# Shaping an antibody Fv against a ribonuclease P protein

The target, a ribonuclease P protein component from Hyphomicrobiales: MAMVSEPQDFARKLRRQATKPEDILWELVRNRRINGLKFRRQAPLLAYTVDFLCFERKLAIEIDGNQHLADRDYDAARSVEIESHGFVLIRFRNEEVLNDRDAVVAKIRAAAEAI

The starting Fv: VH: EVQLVQSGAEVKKPGASVKVSCKASGYIFTFAFIYWVRQAPGQGLEWIGEIDPQEGDTNFNEKFKSRATLTVDTSTSTAYLELSSLRSEDTAVYYCARELMEIYWGQGTLVTVSS VL: DIQMTQSPSSLSASVGDRVTITCKASQNVYNQVAWFQQKPGKAPKGLIYSARNLSSGVPSRFSGSGSGTDFTLTISSLQPEDFATYYCQQTYNPPLTFGQGTKVEIK

Modelled complex:
């Protein structure tokens, strides 16, 4: 009885404590936390909205699970257009942001340090 | 066209406070950090601090941290610097600047502190 | 705090001269350096951002270079309107410190 109840309580508690990958990533990059860079969230860029954008280094960050469009041709054309304006586009899966924050920070920092 | 228009010159006595305004136009106000710089007569540029209008985050030069307050009013696209406990060495031109990629400056506000 | 050291503190030059101003950061600031021009009684004007990028409306005779700790502003052919004081600023880590300035005077 108690052991069956604990797994259910644990599962419900884990679901309520889960955070959006966007909110996690925002806490990693806001207020100059990575290399002094200024990120904006939900930033307009060209005809698009990107999840996170650093204008001074032309870095855009996307979390793949946040797009409403599953059209691969649209996503490829969007990426090509953004990159053709000199932006570096960094993509993360939801599970990367949820499960390996150190790797996420390291990848962003590496892109920021490239000259 | 990006413009930063500052409030007019101020004359203050030692021990008083001054509040300088910086009204921004020509861009999305919450999209760029605003920072403040002062220049004493015949001297160089001294960075005071900055504010992220989107999140309210601030960073200060430690020299000013105990006396400077930075605020924004997003409904009027206006940033404010308040400097308290004024001394004669606070006599300077105070500038706001907007930092996104390019850096745009306000016209400056002369603050004179004298008995 | 990151110190920015400009050299020279002043220089005299003739119209048409190539002028070079250097700025050294006390630690790595990557490419996060801006350059400004200031004329007497006026606000600073942005010339260069992110070490190498020319700001809008700035003449192409201005250029910036460098990365890490060593940065240079170059005016390829000095014009009469270029006599001013020039500042570098690191934009990497607060406080976002300025160099002490370089006054460019007519010879």
């Amino acid at each position: 009885m108690a052991m069956v109840s604990e797994p259910q309580d644990f599962a419900r508690k884990l679901r309520r404590q889960a955070t959006k990958p966007e909110d996690i990533l925002w806490e990693l990059v806001r207020n100059r936390r990575i290399n002094g860079l200024k990120f904006r969230r939900q930033a307009p860029l060209l005809a698009y909205t990107v999840d996170f954008l650093c204008f001074e280094r032309k870095l855009a960050i996307e979390i793949d699970g946040n797009q409403h469009l599953a059209d691969r041709d649209y996503d490829a054309a969007r990426s090509v257009e953004i990159e053709s304006h000199g932006f570096v586009l960094i993509r993360f899966r939801n599970e990367e942001v949820l499960n390996d924050r150190d790797a996420v920070v390291a990848k962003i920092r590496a892109a920021a340090e490239a000259i | 066209e990006v413009q930063l228009v500052q409030s007019g010159a101020e004359v203050k006595k030692p021990g008083a406070s001054v509040k300088v305004s910086c009204k921004a136009s020509g861009y999305i106000f919450t999209f760029a950090f605003i920072y403040w710089v002062r220049q004493a007569p015949g001297q160089g540029l001294e960075w005071i601090g900055e504010i992220d209008p989107q999140e309210g985050d601030t960073n200060f030069n430690e020299k000013f941290k105990s006396r400077a307050t930075l605020t924004v009013d997003t409904s009027t696209s206006t940033a404010y610097l308040e400097l308290s406990s004024l001394r004669s060495e606070d006599t300077a031109v105070y500038y706001c600047a907007r930092e996104l990629m390019e850096i745009y400056w306000g016209q400056g506000t002369l603050v004179t502190v004298s008995s | 705090d990151i110190q920015m050291t400009q050299s020279p503190s002043s220089l005299s030059a003739s119209v048409g001269d190539r002028v070079t101003i250097t700025c050294k950061a006390s630690q790595n600031v990557y490419n996060q350096v801006a350059w400004f021009q200031q004329k007497p009684g006026k606000a600073p004007k942005g010339l260069i951002y992110s070490a190498r990028n020319l700001s809008s409306g700035v003449p192409s005779r201005f250029s910036g270079s460098g990365s890490g700790t060593d940065f240079t502003l170059t005016i390829s052919s000095l014009q009469p309107e270029d006599f001013a004081t020039y500042y570098c600023q690191q934009t990497y880590n607060p406080p976002l410190t300025f160099g002490q300035g370089t006054k460019v005077e007519i010879k």

The site is mostly loop and strongly basic. In the starting design, the target's Arg30, Arg32, Lys38 and Arg40 form salt bridges with acidic residues in VH, while its Ala43, Pro44 and Phe55 offer a nonpolar surface. VL reaches Arg32, Asn35, Arg57 and Glu113.

All structures and binding effects here are computed, not measured. Each mutant is made from, and compared with, the best design so far, called the template. Numbering is sequential along each chain, and residues without a VH or VL label belong to the target.

## 1. VH M101W and VL N31W

This pair is predicted to weaken binding. In CDR-H3, VH Met101 rests against Phe55; tryptophan keeps that contact, reaches Lys58 and Phe87, and hydrogen-bonds to the Phe55 backbone. In CDR-L1, VL Trp31 packs against Arg57, where asparagine made a hydrogen bond. The contacts offer no clear reason for the loss, and the template stays.

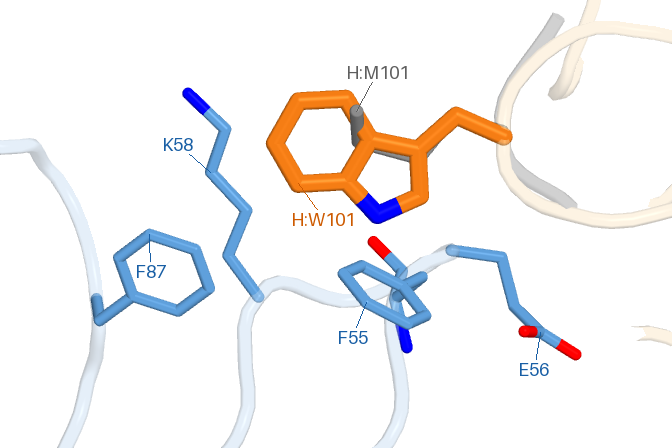
VH M101W beside Phe55, Lys58 and Phe87, with the old side chain in gray, the new one in orange and target residues in blue. These views use one predicted model apiece and draw its polar contacts as dashes; only those that persist from model to model count as bonds in the text.

## 2. VL N31F and VL Y92S

The result is a predicted gain. VL Phe31 trades the hydrogen bond to Arg57 for packing against Arg57 and Ile115, plausibly because a ring sits well along an arginine side chain. In CDR-L3, VL Tyr92 leaned on Asn35, whereas serine hydrogen-bonds to its backbone. VH Glu55 also gains a salt bridge to Arg15 and VL Tyr30 meets Asn35, although VH Glu99 now lies near the like-charged Glu56. Neither substitution can be credited alone, and both enter the template.

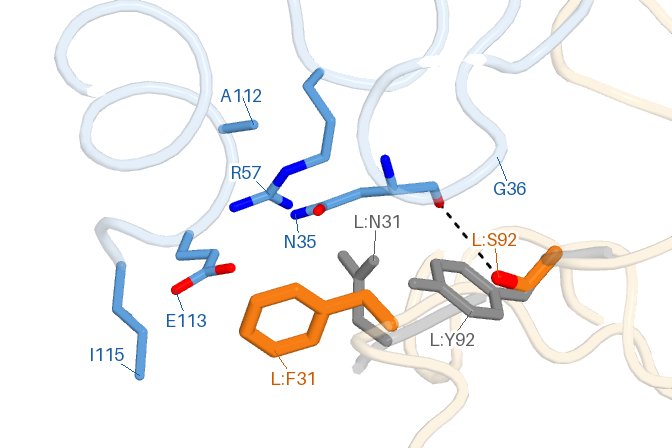
VL N31F and VL Y92S near Asn35, Arg57 and Ile115, with the old binder laid onto the new pose.

## 3. VH D57E and VL S50Y

Predicted affinity is lower. In CDR-H2, the longer VH Glu57 keeps aspartate's salt bridge to Arg30 and its contact with Asn31. In CDR-L2, VL Ser50 only grazed Glu56, while tyrosine packs against Phe55 and Glu56 and bonds to the latter's backbone. However, VL Ser92 loses its hydrogen bond to Asn35 and VH Glu102 leaves Glu6, so the added bulk may disturb the fit elsewhere. Neither substitution is kept.

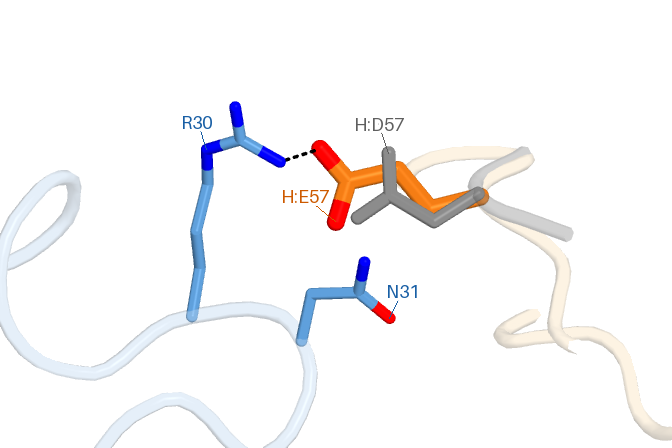
VH D57E next to Arg30 and Asn31.

## 4. VL Y30G and VL L96G

These glycines bring a predicted loss. VL Tyr30 covered Asn35 and Glu113, and VL Leu96, in CDR-L3, lay against Arg32. Without side chains, neither position holds a steady contact. VH also loses its links to Arg15 and Glu6. Lost packing and more flexible loops are both plausible causes, and the template is unchanged.

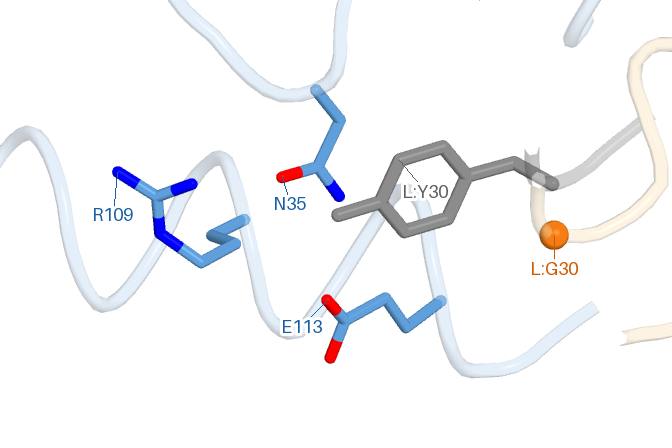
VL Y30G near Asn35, Arg109 and Glu113.

## 5. VH F33S and VL Y30M

Here the predicted loss is large. VH Phe33, in CDR-H1, packs against Arg32, Lys38 and Arg40, whereas serine offers only a hydrogen bond to Lys38. VL Met30 keeps Asn35 but gives up Glu113. VL Gln32 gains a bond to the Gly36 backbone, but VH Gln54 loses its bond to Arg40 and VH Glu99 stops packing on Lys38. The ring may be what seats these long basic side chains, though the pair cannot establish that. Both substitutions are dropped.

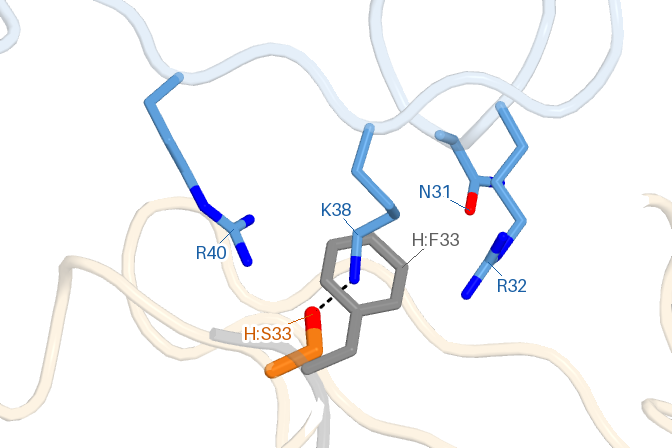
VH F33S among Arg32, Lys38 and Arg40.

## 6. VH F33I and VH D52L

Predicted affinity is far lower, and the mutant cannot be placed reliably on the target. Isoleucine is nonpolar but lacks the flat face of VH Phe33. Leucine in CDR-H2 removes the charge with which VH Asp52 paired with Arg40. Both original residues touch that arginine, so it may lose its packing and its charge partner together. The template stands.

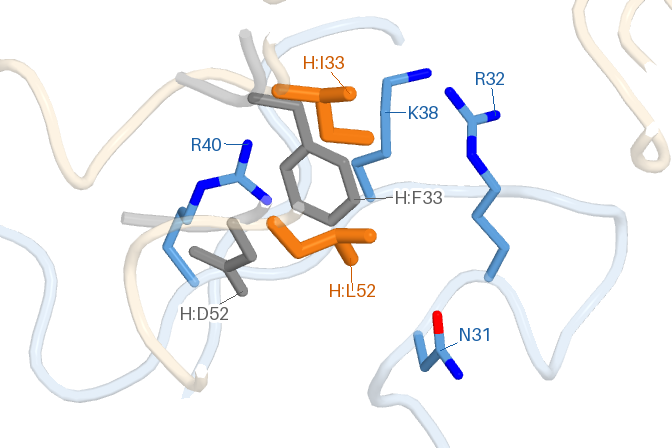
VH F33I and VH D52L with Arg32, Lys38 and Arg40.

## 7. VH E99P and VH L100Y

This CDR-H3 pair is predicted to weaken binding greatly, leaving no trustworthy model of the complex. In the template, VH Glu99 forms salt bridges with Arg32 and Lys38, and VH Leu100 touches Glu6, Pro7 and Phe55. Proline removes the charge and restricts the backbone, while tyrosine needs more room. Either could be responsible, and neither is carried forward.

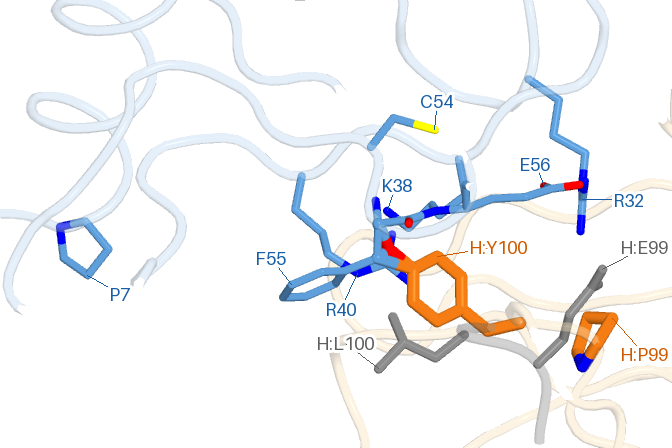
VH E99P and VH L100Y near Arg32, Lys38, Phe55 and Glu56.

## 8. VH F33S and VL L96I

The mutant shows a large predicted loss, and its position on the target is uncertain. Serine removes the VH Phe33 ring from Arg32, Lys38 and Arg40. Isoleucine matches VL Leu96 in size but branches nearer the backbone, which could alter its fit against Arg32. Sharing F33S with mutant 5 makes that substitution the stronger suspect. The template remains.

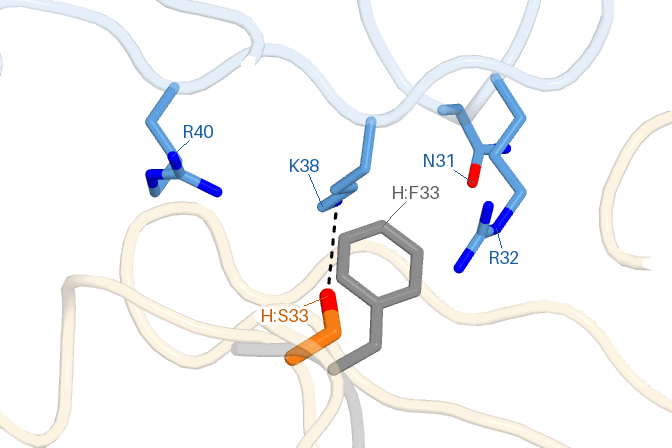
VH F33S beside Asn31, Arg32, Lys38 and Arg40.

## 9. VH F33V

On its own, this substitution is predicted to weaken binding. Valine still touches Lys38 but no longer reaches Arg32 or Arg40. Lys38 changes partners, leaving VH Glu99 for a salt bridge with VH Asp52. This isolates the position: a small nonpolar side chain falls short, probably because phenylalanine's breadth organizes the surrounding charges. VH Phe33 is retained.

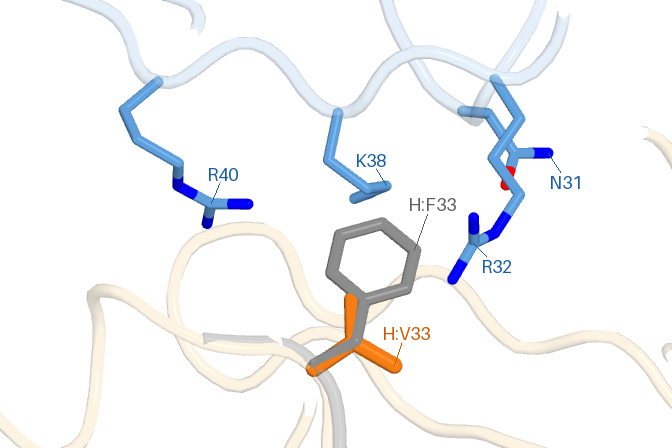
VH F33V facing Arg32, Lys38 and Arg40.

## 10. VH E55Q and VL Y30R

Predicted affinity is higher. In CDR-H2, VH Gln55 gives up glutamate's salt bridge to Arg15, but adds a hydrogen bond to its existing contact with Trp26 and packs against Arg30. VL Arg30 drops tyrosine's contact with Glu113 and now hydrogen-bonds to Asn35 as well as packing on it. VL Gln32 switches from Glu56 to the Asn35 backbone, VL Ser92 loses its bond there, and VH Gln54 settles against Arg41.

The Fv becomes more positive against a basic site, which suggests that local fit matters more than net charge at these positions. Both substitutions join the template, their separate effects unknown.

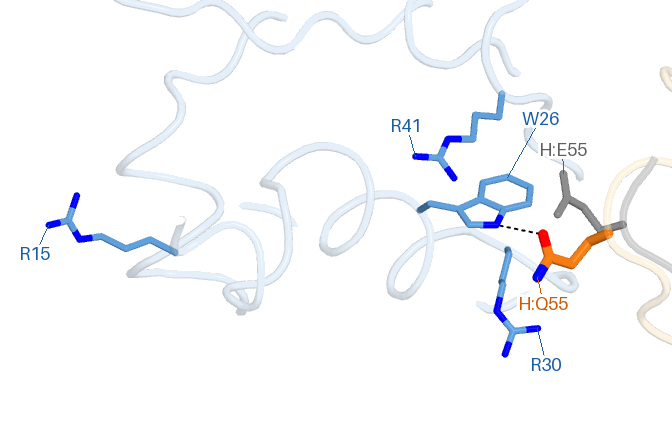
VH E55Q with Arg15, Trp26, Arg30 and Arg41.

## 11. VH T30R and VL L96Y

A large predicted loss follows, with no dependable binding arrangement. VH Thr30, in CDR-H1, makes a backbone hydrogen bond to Arg40, so arginine here could bring like charges together. Tyrosine may also be too bulky for the space VL Leu96 fills beside Arg32. Both are set aside.

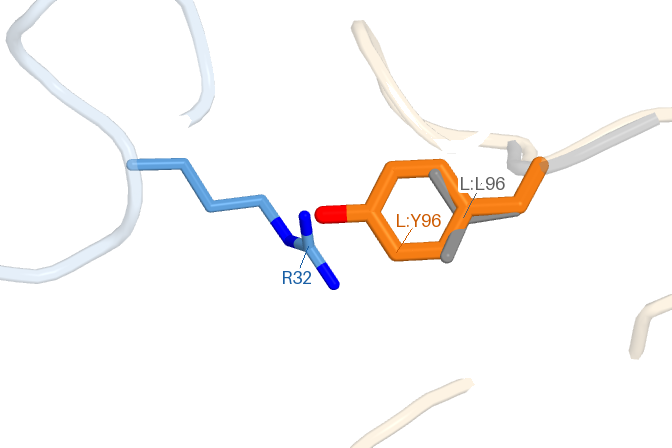
VL L96Y beside Arg32, with the mutant laid onto the template's pose.

## 12. VH F31M

Methionine is predicted to strengthen binding. VH Phe31, in CDR-H1, lay against Ala43 and Pro44; methionine keeps both and also reaches Arg40. A flexible nonpolar chain probably follows this surface better than a rigid ring. The gain belongs to this substitution alone, and the mutant becomes the template.

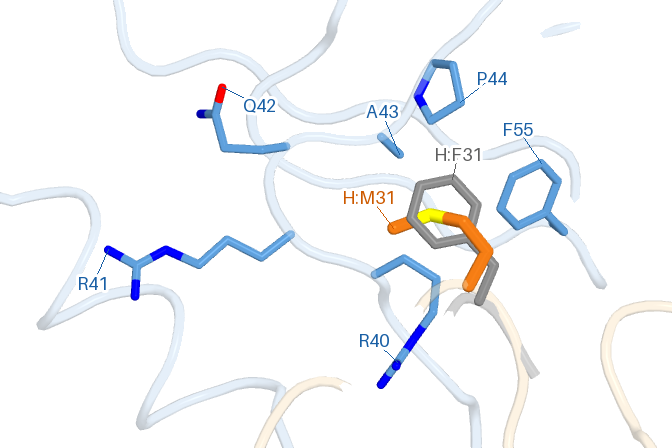
VH F31M against Arg40, Ala43 and Pro44.

## 13. VH F33Y and VL L96P

Predicted affinity falls sharply. VH Tyr33 still packs against Lys38 and Arg40 and adds a hydrogen bond to the Phe39 backbone, but it loses Arg32. VL Pro96 also loses leucine's contact with Arg32. The Fv shifts, pulling VH Met31 off Arg40 and Ala43 and breaking the bond from VH Gln55 to Trp26. Uncovering Arg32 may drive this, though the hydroxyl and the proline cannot be judged separately. The template is kept.

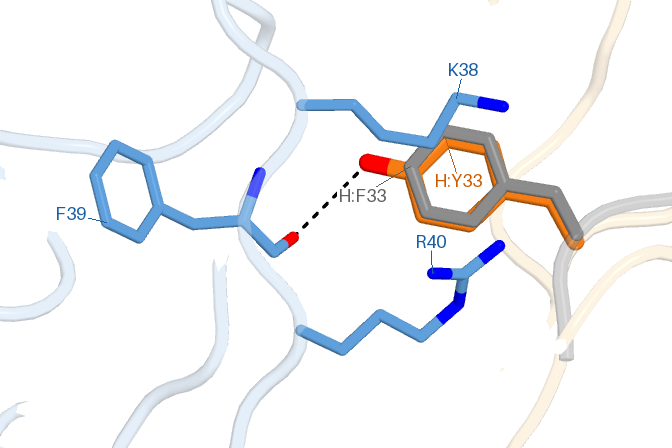
VH F33Y near Lys38, Phe39 and Arg40, with the old binder laid onto the new pose.

## 14. VH I28V

Predicted affinity is essentially unchanged. VH Ile28, in CDR-H1, touches Pro44, and the shorter valine makes no lasting contact. That peripheral packing appears to contribute little. The template keeps isoleucine.

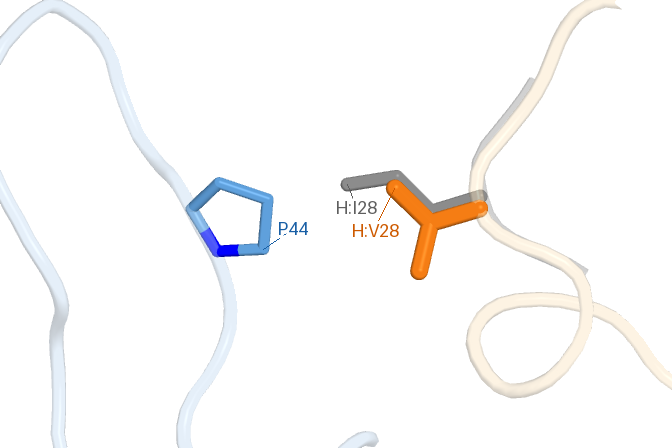
VH I28V beside Pro44.

## 15. VH E50R

This charge reversal gives a large predicted loss, and no reliable complex emerges. VH Glu50, in CDR-H2, forms a salt bridge with Arg32. Arginine removes that pairing and presumably forces a longer, positive side chain against the basic cluster. Glutamate stays.

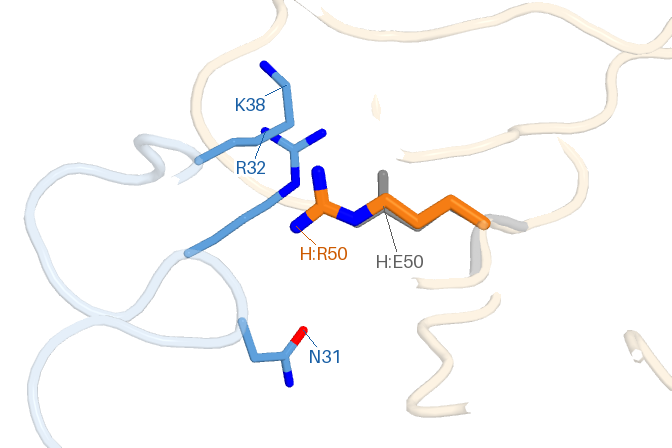
VH E50R near Asn31, Arg32 and Lys38, with the mutant laid onto the template's pose.

## 16. VL R52A

The predicted effect is neutral. Neither arginine nor alanine at this CDR-L2 position makes sustained contact with the target, so the charge probably lies too far out to matter. The substitution is not adopted.

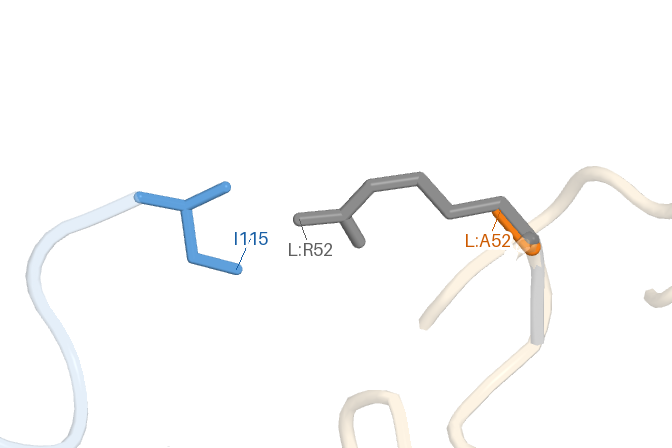
VL R52A with Ile115.

## 17. VL F31H and VL T91I

Predicted binding stays about level. VL His31 only brushes Arg57, where phenylalanine packed against it. In CDR-L3, VL Ile91 preserves threonine's backbone hydrogen bond to Arg32. Both positions seem tolerant, although opposing effects could cancel. The template is unchanged.

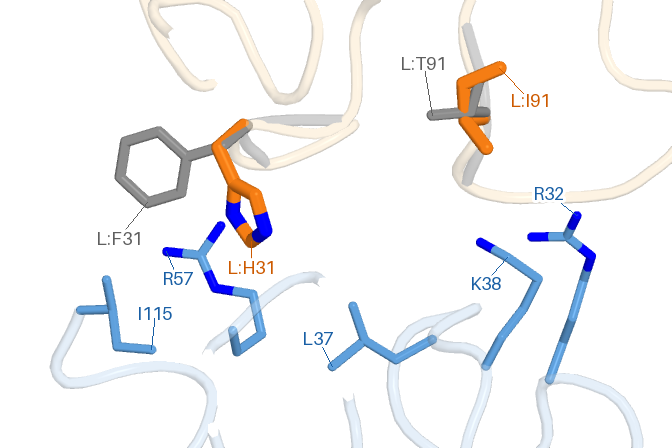
VL F31H and VL T91I near Arg32, Lys38 and Arg57.

## The final design

The best design is mutant 12: VH: EVQLVQSGAEVKKPGASVKVSCKASGYIFTMAFIYWVRQAPGQGLEWIGEIDPQQGDTNFNEKFKSRATLTVDTSTSTAYLELSSLRSEDTAVYYCARELMEIYWGQGTLVTVSS VL: DIQMTQSPSSLSASVGDRVTITCKASQNVRFQVAWFQQKPGKAPKGLIYSARNLSSGVPSRFSGSGSGTDFTLTISSLQPEDFATYYCQQTSNPPLTFGQGTKVEIK

It carries VH F31M and E55Q with VL Y30R, N31F and Y92S. Its modelled interface is confident, and its predicted binding is far better than that of the starting Fv.

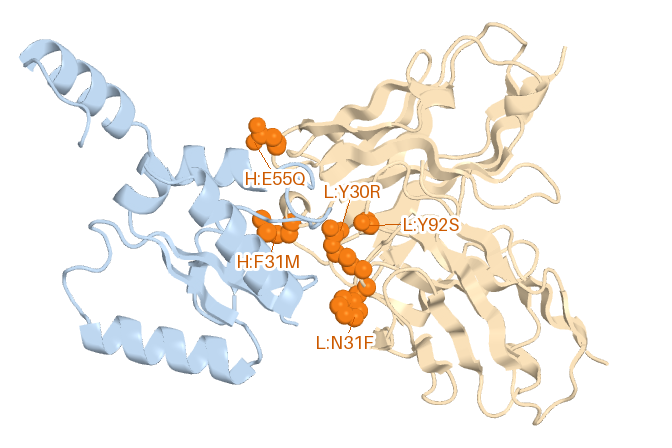
The final complex, with the target in pale blue, the binder in pale orange and side chains that differ from the start as orange spheres.

## What this target wants

The predictions favor acidic and nonpolar side chains working together around Arg32, Lys38 and Arg40. VH Glu50, Asp52 and Glu99 supply the negative charge, VH Phe33 lies against all three basic residues, and VL Leu96 flanks Arg32. Single substitutions support VH Glu50 and Phe33 directly; the evidence for the others comes from pairs.

Around that core, the predictions favor flexible methionine at VH 31 for Arg40, Ala43 and Pro44. VH Leu100 and Met101 cover Phe55, and VH Asp57 pairs with Arg30. Paired gains support a neutral amide at VH 55 beside Trp26 with arginine at VL 30 beside Asn35, and phenylalanine at VL 31 against Arg57 with a small polar residue at VL 92. VH 28 and VL 52 appear forgiving, as may VL 91.

The predictions argue against shrinking VH Phe33, reversing the charge at VH 50, removing the central acids or reshaping VL Leu96. They also discourage adding bulky aromatics simply for more contact, since the mutants that gained contacts that way at VH 101 and VL 50 have lower predicted affinity.